# Designing a minibinder against RNA polymerase sigma-70 factor

The target is an RNA polymerase sigma-70 factor from Bacteroidota.

Target sequence: MVIPIHDCMLVQQLSQGDKKAFEVIYRKYWRPLLDTAWKRLKDRQNAEDLVQGVFISLWQKREQLQINNLEAYLRTAVRYKVLNHILRTKRTYEFFEPFYELFHEKDTPEAELIAKNIIELIQAYAATLPEKRREIFLLHIQSSLSTKEIAKTLGISPKTVQNQLGISLRGLRTQITPVIVCLIASHF

Starting binder: MSTSELLRKFESGEIRAAGTVFAGFAAFLLSKLEEEEREEIKRLIEEFMDEDEKEVFDFFTRIFWQ

Structure prediction before any mutation:
């Protein structure tokens, strides 16, 4: 049984700029990560390039990273680069690219503020709605009820629910969209 | 999931702030796609999410995809 204690020491040495520790990590994980990337990409050259990019990023960010589980970190990094590669042919690629690394990086004060602001904005928005509309809105977003289920719960027509929900969701989207657009702009 | 529970999970660290921002951003962007492509990308993104992150993502899809 291989105990991750050796990885812990390697990570500490890596954070101190120890190039030998980096080489040990590279030799230990290069092939498992390549196999993972290759299974999904079916293209050896692209898989090699992606895994190489993971190790370059690891070295570049070595002093900033807090890695509790080296294998999990590296596997997660490979998965996100694979996702980014697959999505490159999609219309939304340019909007996703700056955010793919957020999943495995440490939270920033900016991200914390934005996340809190989004949640609080939703709460404040709901509080401004007329009682009937607020009731419909909250059943939908918090209880995951469909328009049909909400109609049954409240004893009103599904068309009334659909209309009220539509109004409330359009209003919420108007409040949230500038926050999301501002986030995109700050990263480009 | 309620907004209070979401906020609690964020404050406790059960859900990362970056993950919440990404989930909202992804749901917003995917709302601009035809349903067929949206479902394809949803499946890809969900492979990288744990159950809490999927729940946050689903929360935002209820806002943007209706």
């Amino acid at each position: 049984m291989v105990i991750p204690i050796h990885d812990c020491m390697l990570v500490q040495q890596l954070s101190q700029g120890d190039k030998k520790a980096f080489e040990v990590i590279y030799r230990k994980y290069w092939r498992p990560l390549l196999d993972t990337a290759w299974k999904r990409l079916k293209d050896r050259q692209n898989a090699e390039d992606l895994v190489q990019g993971v190790f370059i990023s690891l070295w570049q960010k070595r002093e900033q990273l807090q890695i509790n589980n080296l294998e999990a970190y590296l596997r997660t990094a490979v998965r996100y680069k694979v996702l980014n590669h697959i999505l490159r042919t999609k219309r939304t690629y340019e909007f996703f690219e700056p955010f793919y690394e957020l999943f495995h990086e440490k939270d920033t004060p900016e991200a914390e503020l934005i996340a809190k602001n989004i949640i609080e904005l939703i709460q404040a928005y709901a509080a401004t709605l007329p009682e009937k509309r607020r009731e419909i809105f909250l059943l939908h977003i918090q209880s995951s009820l469909s328009t049909k289920e909400i109609a049954k719960t409240l004893g009103i027509s599904p068309k009334t629910v659909q209309n009220q929900l539509g109004i409330s969701l359009r209003g919420l989207r108007t409040q949230i969209t500038p926050v999301i657009v501002c986030l995109i702009a700050s990263h480009f | 999931m309620s907004t209070s529970e979401l906020l609690r999970k964020f404050e406790s660290g059960e859900i990362r702030a970056a993950g919440t921002v990404f989930a909202g951003f992804a749901a917003f962007l995917l709302s601009k796609l035809e349903e067929e492509e949206r479902e394809e990308i949803k499946r890809l993104i969900e492979e990288f999410m744990d159950e809490d992150e999927k729940e946050v993502f689903d929360f935002f899809t209820r806002i943007f995809w209706q």

All structures and binding effects here are computational predictions, not experimental measurements.

## Round 1

Is the F48->Q, F64->Q variant predicted to bind better than the starting design?

Result: No, it is predicted to be worse. Binder F48 rests against target R79 and L83, and binder F64 against target R173 and I176. The variant has no reliable pose, but polar glutamines are probably poor substitutes for one or both rings. The starting design remains the current lead.

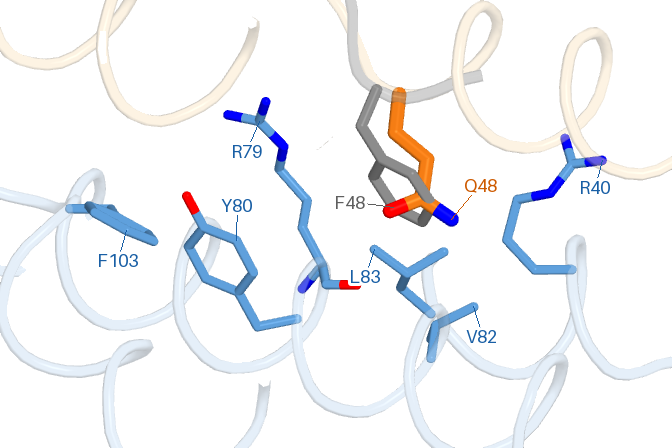
F48->Q near target R79, Y80 and L83, with the old side chain gray, the new one orange and target residues blue. Dashes in these pictures mark polar contacts in a single prediction; the text counts only contacts that most of the models share.

## Round 2

Are S4->Y and E47->W expected to make the binder less effective?

Result: Yes, predicted binding is weaker. Binder S4 only grazes target Q123, while binder E47 forms a salt bridge with target R40. Tryptophan cannot keep that charge pairing, but with the variant's placement uncertain, either bulky ring could be responsible.

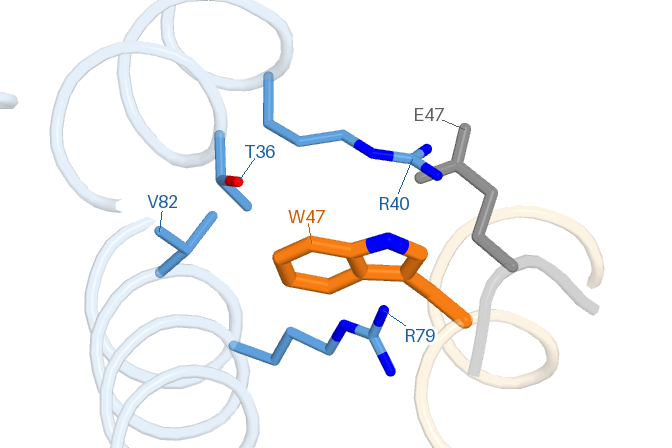
E47->W beside target T36, R40 and R79.

## Round 3

Do F28->Y and E34->D cost any predicted binding?

Result: No, modelled binding holds, and the current lead stays. Binder Y28 meets target T177 and I180 as phenylalanine does, suggesting room for the hydroxyl. Binder loop position 34 makes no lasting contact with the target in either form.

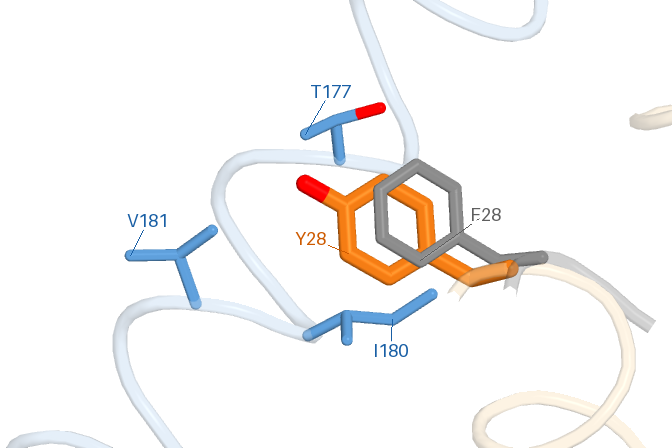
F28->Y with target T177, I180 and V181.

## Round 4

What is the expected binding outcome of F22->K and F25->V?

Result: Probably unchanged binding, so neither is kept. Binder F22 touches target F96, F99 and F103, of which K22 retains only F103. Binder F25 touches target F95, F99, I180 and I184, of which V25 retains only I184. Binder F28 now reaches target V181 and I184, perhaps offsetting the lost packing.

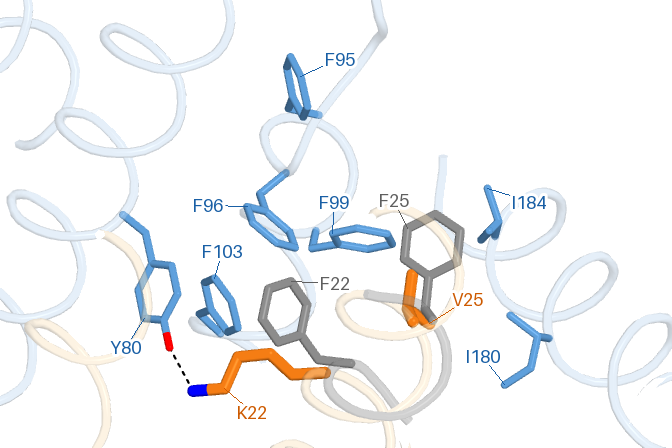
F22->K and F25->V among target F96, F99, F103 and I184.

## Round 5

Is the L29->I, R62->E variant predicted to be the better binder?

Result: No, it is predicted to be worse. Binder L29 lies against target F95 and F96. Binder R62 hydrogen-bonds to target S144 and the backbones of target H140 and I141. The variant cannot be placed confidently, but glutamate's inability to donate hydrogen bonds to backbone carbonyls may contribute.

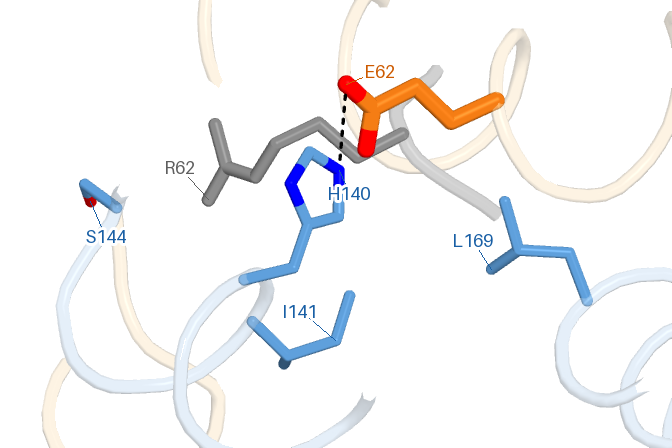
R62->E near target H140, I141 and S144.

## Round 6

Are F22->I and L30->F predicted to render the binder less effective?

Result: Yes, computed binding falls. Binder F22 sits among target phenylalanines, sharing target F96 with binder L30. No dependable pose emerges. Since round 4 tolerates losing the F22 ring, isoleucine's branching or crowding at binder position 30 may matter more.

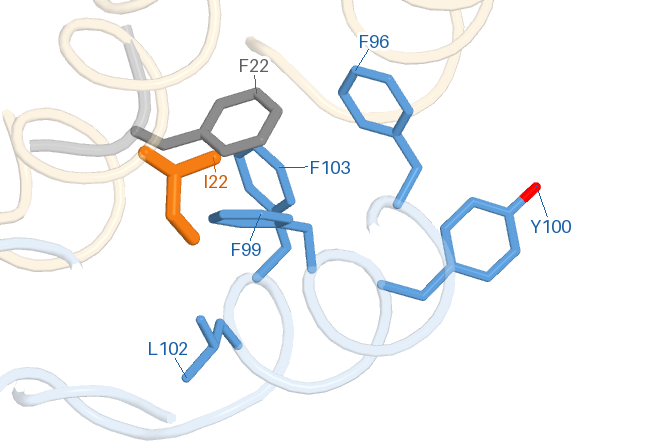
F22->I beside target F96, F99 and F103.

## Round 7

Do F10->W and I63->T cost anything in modelled binding?

Result: Yes, some predicted binding is lost. Binder F10 contacts target E112 and A115, while binder I63 fits against target I122 and L172. The new arrangement is uncertain. Tryptophan may be too large, or threonine too polar for those hydrophobic neighbours.

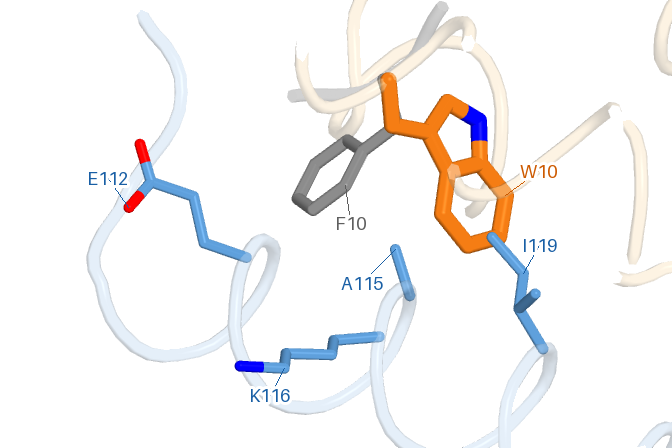
F10->W, overlaid on the current lead's pose, near target E112, A115 and I119.

## Round 8

What binding outcome is expected from T3->S and I41->L?

Result: Probably diminished binding. Binder T3 touches and hydrogen-bonds to target Q123, and binder I41 contacts target L87 and K90. Both replacements are conservative, yet the variant lacks a trustworthy pose. The contacts do not explain the decline.

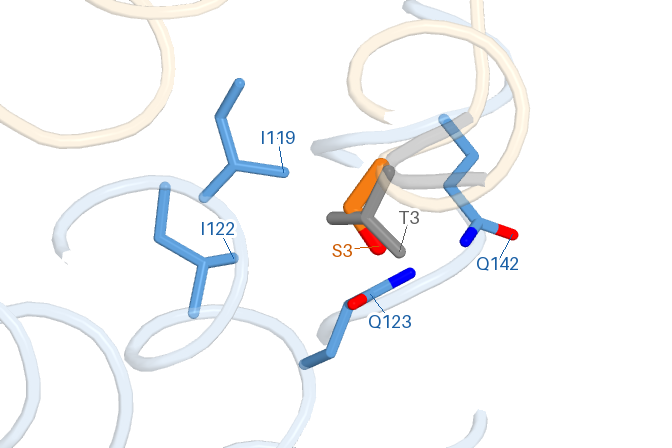
T3->S with target I119, Q123 and Q142.

## Round 9

Is the A17->S, I45->V variant predicted to bind better?

Result: No, it is predicted to be worse. Binder A17 nestles against target D107, A111 and E112, while binder I45 reaches target L83 and F96. Without a reliable pose, a hydroxyl in a snug site and valine's shorter reach both remain plausible causes.

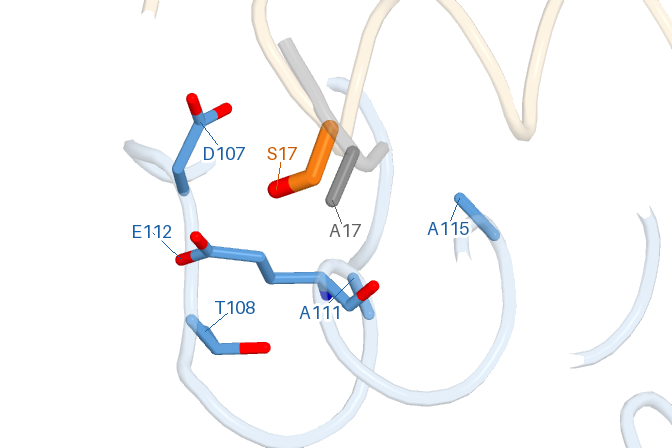
A17->S among target D107, A111 and E112.

## Round 10

Are L7->F and L29->S expected to leave the binder less effective?

Result: No, it is predicted to be about equally effective, and the current lead stands. Binder F7 keeps leucine's contact with target I119. Binder S29 retains target F95 but loses F96, suggesting that a large hydrophobic residue is not essential here.

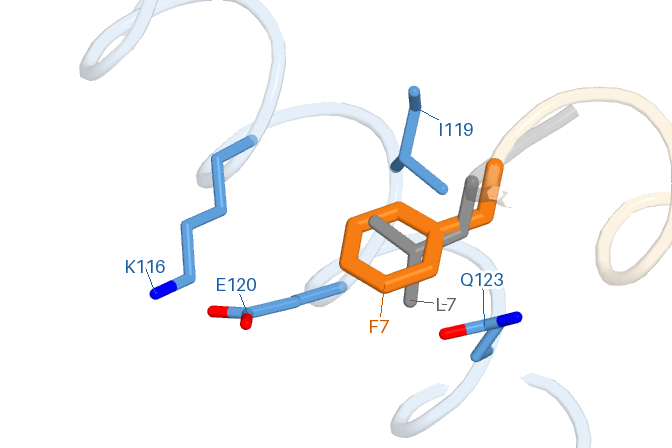
L7->F near target K116, I119 and E120.

## Round 11

Do V21->L and F25->I cost any predicted binding?

Result: No, they bring a large predicted gain, and both enter the current lead. Binder L21 keeps valine's contacts with target I114 and A115 and adds A111. Binder I25 gives up target F95 and I180, keeps F99 and I184, and gains L183. Binder F28 also picks up target V181 and I184. A longer side chain at 21 and a more compact one at 25 may seat the binder's second helix better on this hydrophobic surface, though their contributions cannot be separated.

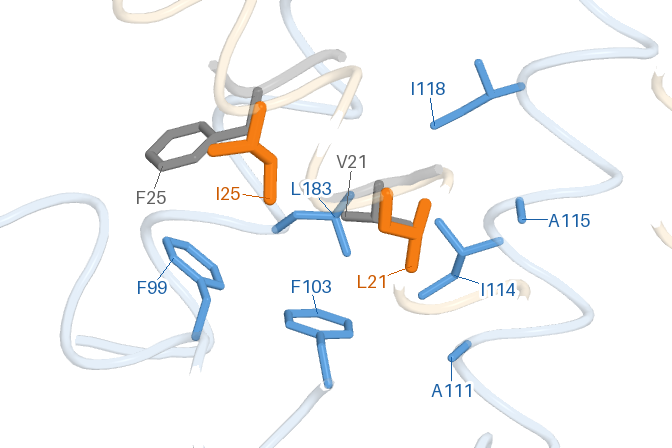
V21->L and F25->I with target F99, A111, I114, A115 and L183.

## Round 12

What is the expected binding outcome of A17->L and L44->V?

Result: Probably greatly diminished binding. Binder L17 still touches target A111 and E112, but the backbone hydrogen bonds from binder positions 17 and 18 to target D107 disappear. Leucine's bulk may push this helix end away from the target loop. Binder position 44 also shifts from target I86 to L87.

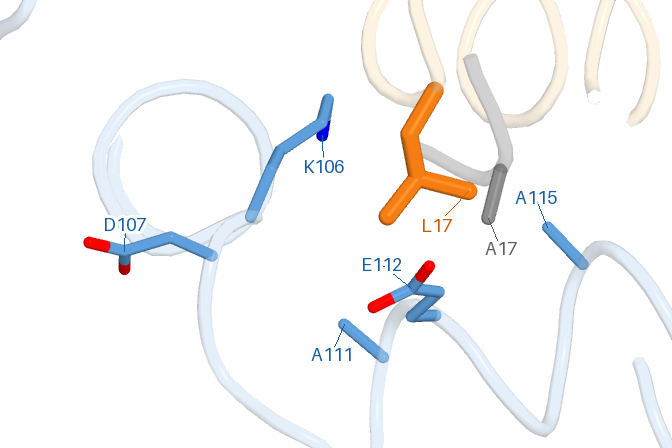
A17->L beside target D107, A111 and E112.

## Round 13

Is the I45->K, R62->L variant predicted to be the better binder?

Result: No, it is predicted to be far worse, with no dependable pose. Lysine puts a charge where binder I45 meets hydrophobic target L83. Leucine cannot reproduce binder R62's side-chain hydrogen bonds to target H140, I141 and S144. Either could account for the drop.

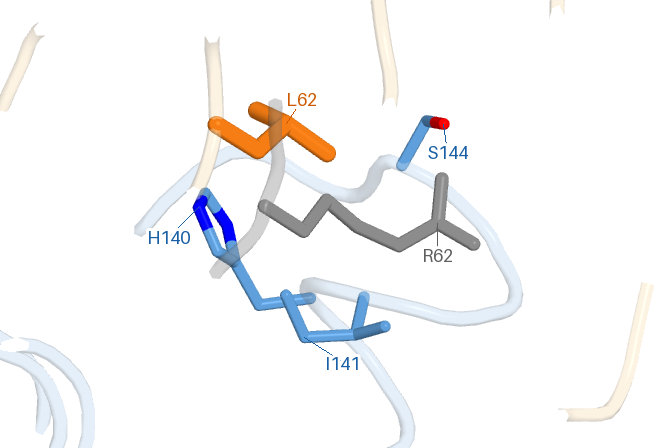
R62->L with target H140, I141 and S144.

## Round 14

Are F10->L and E47->Y predicted to make the binder less effective?

Result: No, it is predicted to be more effective, and both join the current lead. Binder L10 keeps target A115 but releases E112. Binder Y47 forfeits the salt bridge to target R40 without finding a steady partner, so that bridge appears dispensable. These local losses do not explain the gain. New hydrogen bonds elsewhere may help, from binder S4 to target Q123 and from binder R16 to the backbone of target L102.

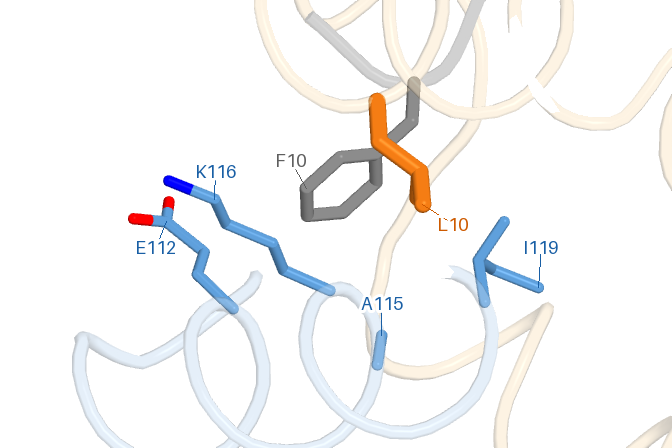
F10->L near target E112, A115 and I119.

## Round 15

Do A17->L and L33->K cost anything in computed binding?

Result: Yes, the predicted loss is large, and the variant's placement is uncertain. Binder A17 fits closely against target D107, A111 and E112, so leucine may crowd the site, as suspected in round 12. Lysine also adds charge where binder L33 meets target L87.

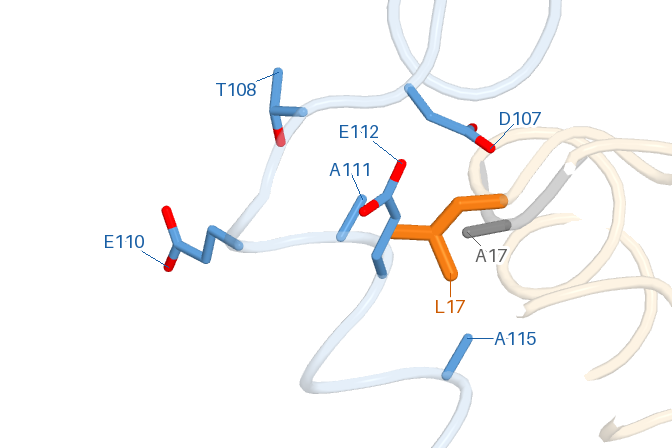
A17->L, overlaid on the current lead's pose, with target D107, A111 and E112.

## Round 16

What binding outcome is expected from G24->A and F59->I?

Result: Probably improved binding, and the current lead takes both. Binder A24, like glycine, only brushes target I180, though alanine may steady the helix. Binder I59 loses phenylalanine's contact with target I122 and scarcely reaches target I141. Meanwhile, binder I63 gains target I122 and binder F64 gains target I180, so the fourth helix may settle more favorably. Neither replacement can be credited alone.

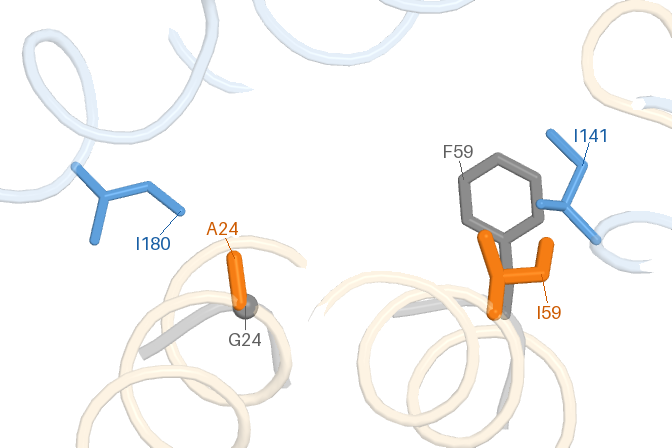
F59->I and G24->A near target I141 and I180, with the previous binder laid onto the new pose.

## Round 17

Is the I63->T, F64->I variant predicted to bind better?

Result: No, it is predicted to be far worse. Binder I63 contacts target I122 and L172, and binder F64 covers target R173, I176 and I180. The variant has no reliable pose, but the outcome agrees with rounds 1 and 7 in suggesting that this patch needs hydrophobic bulk.

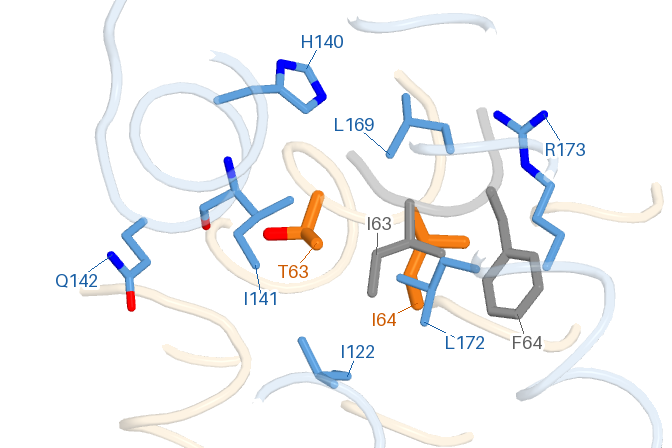
I63->T and F64->I, overlaid on the current lead's pose, near target I122, L172 and R173.

## Round 18

Are L10->S and I25->F expected to render the binder less effective?

Result: Yes, predicted binding is much weaker. Binder S10 loses target A115 and only skims I119, while binder T3 and S4 lose their hydrogen bonds to target Q123. Binder F25 keeps target F99 and L183 but trades I184 for F103 and I180. Serine may loosen the first helix, or the restored ring may fit less well than isoleucine.

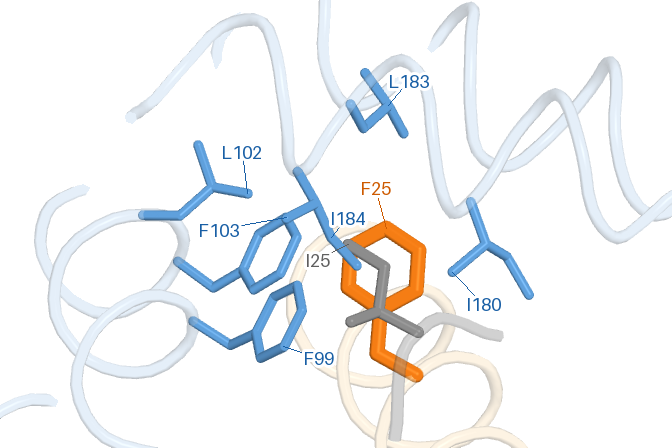
I25->F among target F99, F103, I180, L183 and I184.

## What this target wants from a binder

The best design comes from round 16 and is predicted to bind far better than the start. It carries F10->L, V21->L, G24->A, F25->I, E47->Y and F59->I.

Final sequence: MSTSELLRKLESGEIRAAGTLFAAIAAFLLSKLEEEEREEIKRLIEYFMDEDEKEVFDIFTRIFWQ

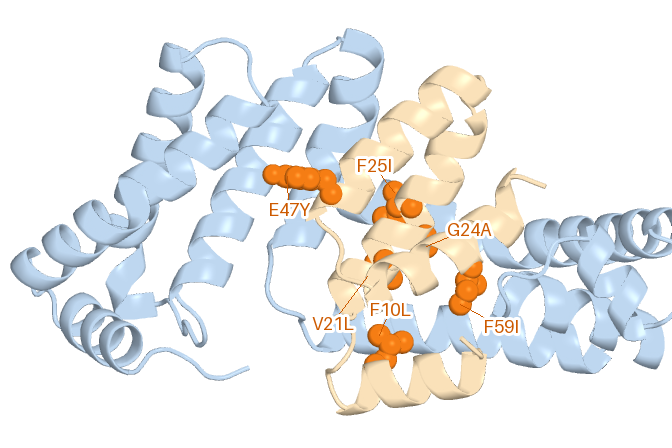
The final complex, with the target pale blue, the binder pale orange and side chains that differ from the start as orange spheres.

Because replacements come in pairs, individual preferences are inferences. The predictions favor aliphatic packing: binder L10 and L21 around target A115, and binder I25 against target F99, L183 and I184. They also favor binder A24 with I59, and keeping hydrophobic bulk at binder I45 and F48, near target F96 and L83, and at binder I63 and F64, against target I122, L172 and I176.

The favored polar anchors are a small binder A17, whose backbone bonds to target D107, and binder R62, which donates hydrogen bonds to the target backbone around I141. Binder position 47 need not be acidic, and its tyrosine lies against target R40 and R79 in the final model.

The predictions argue against enlarging binder A17, replacing R62, placing tryptophan or serine at binder position 10, or making binder positions 45, 48, 63 and 64 smaller or more polar.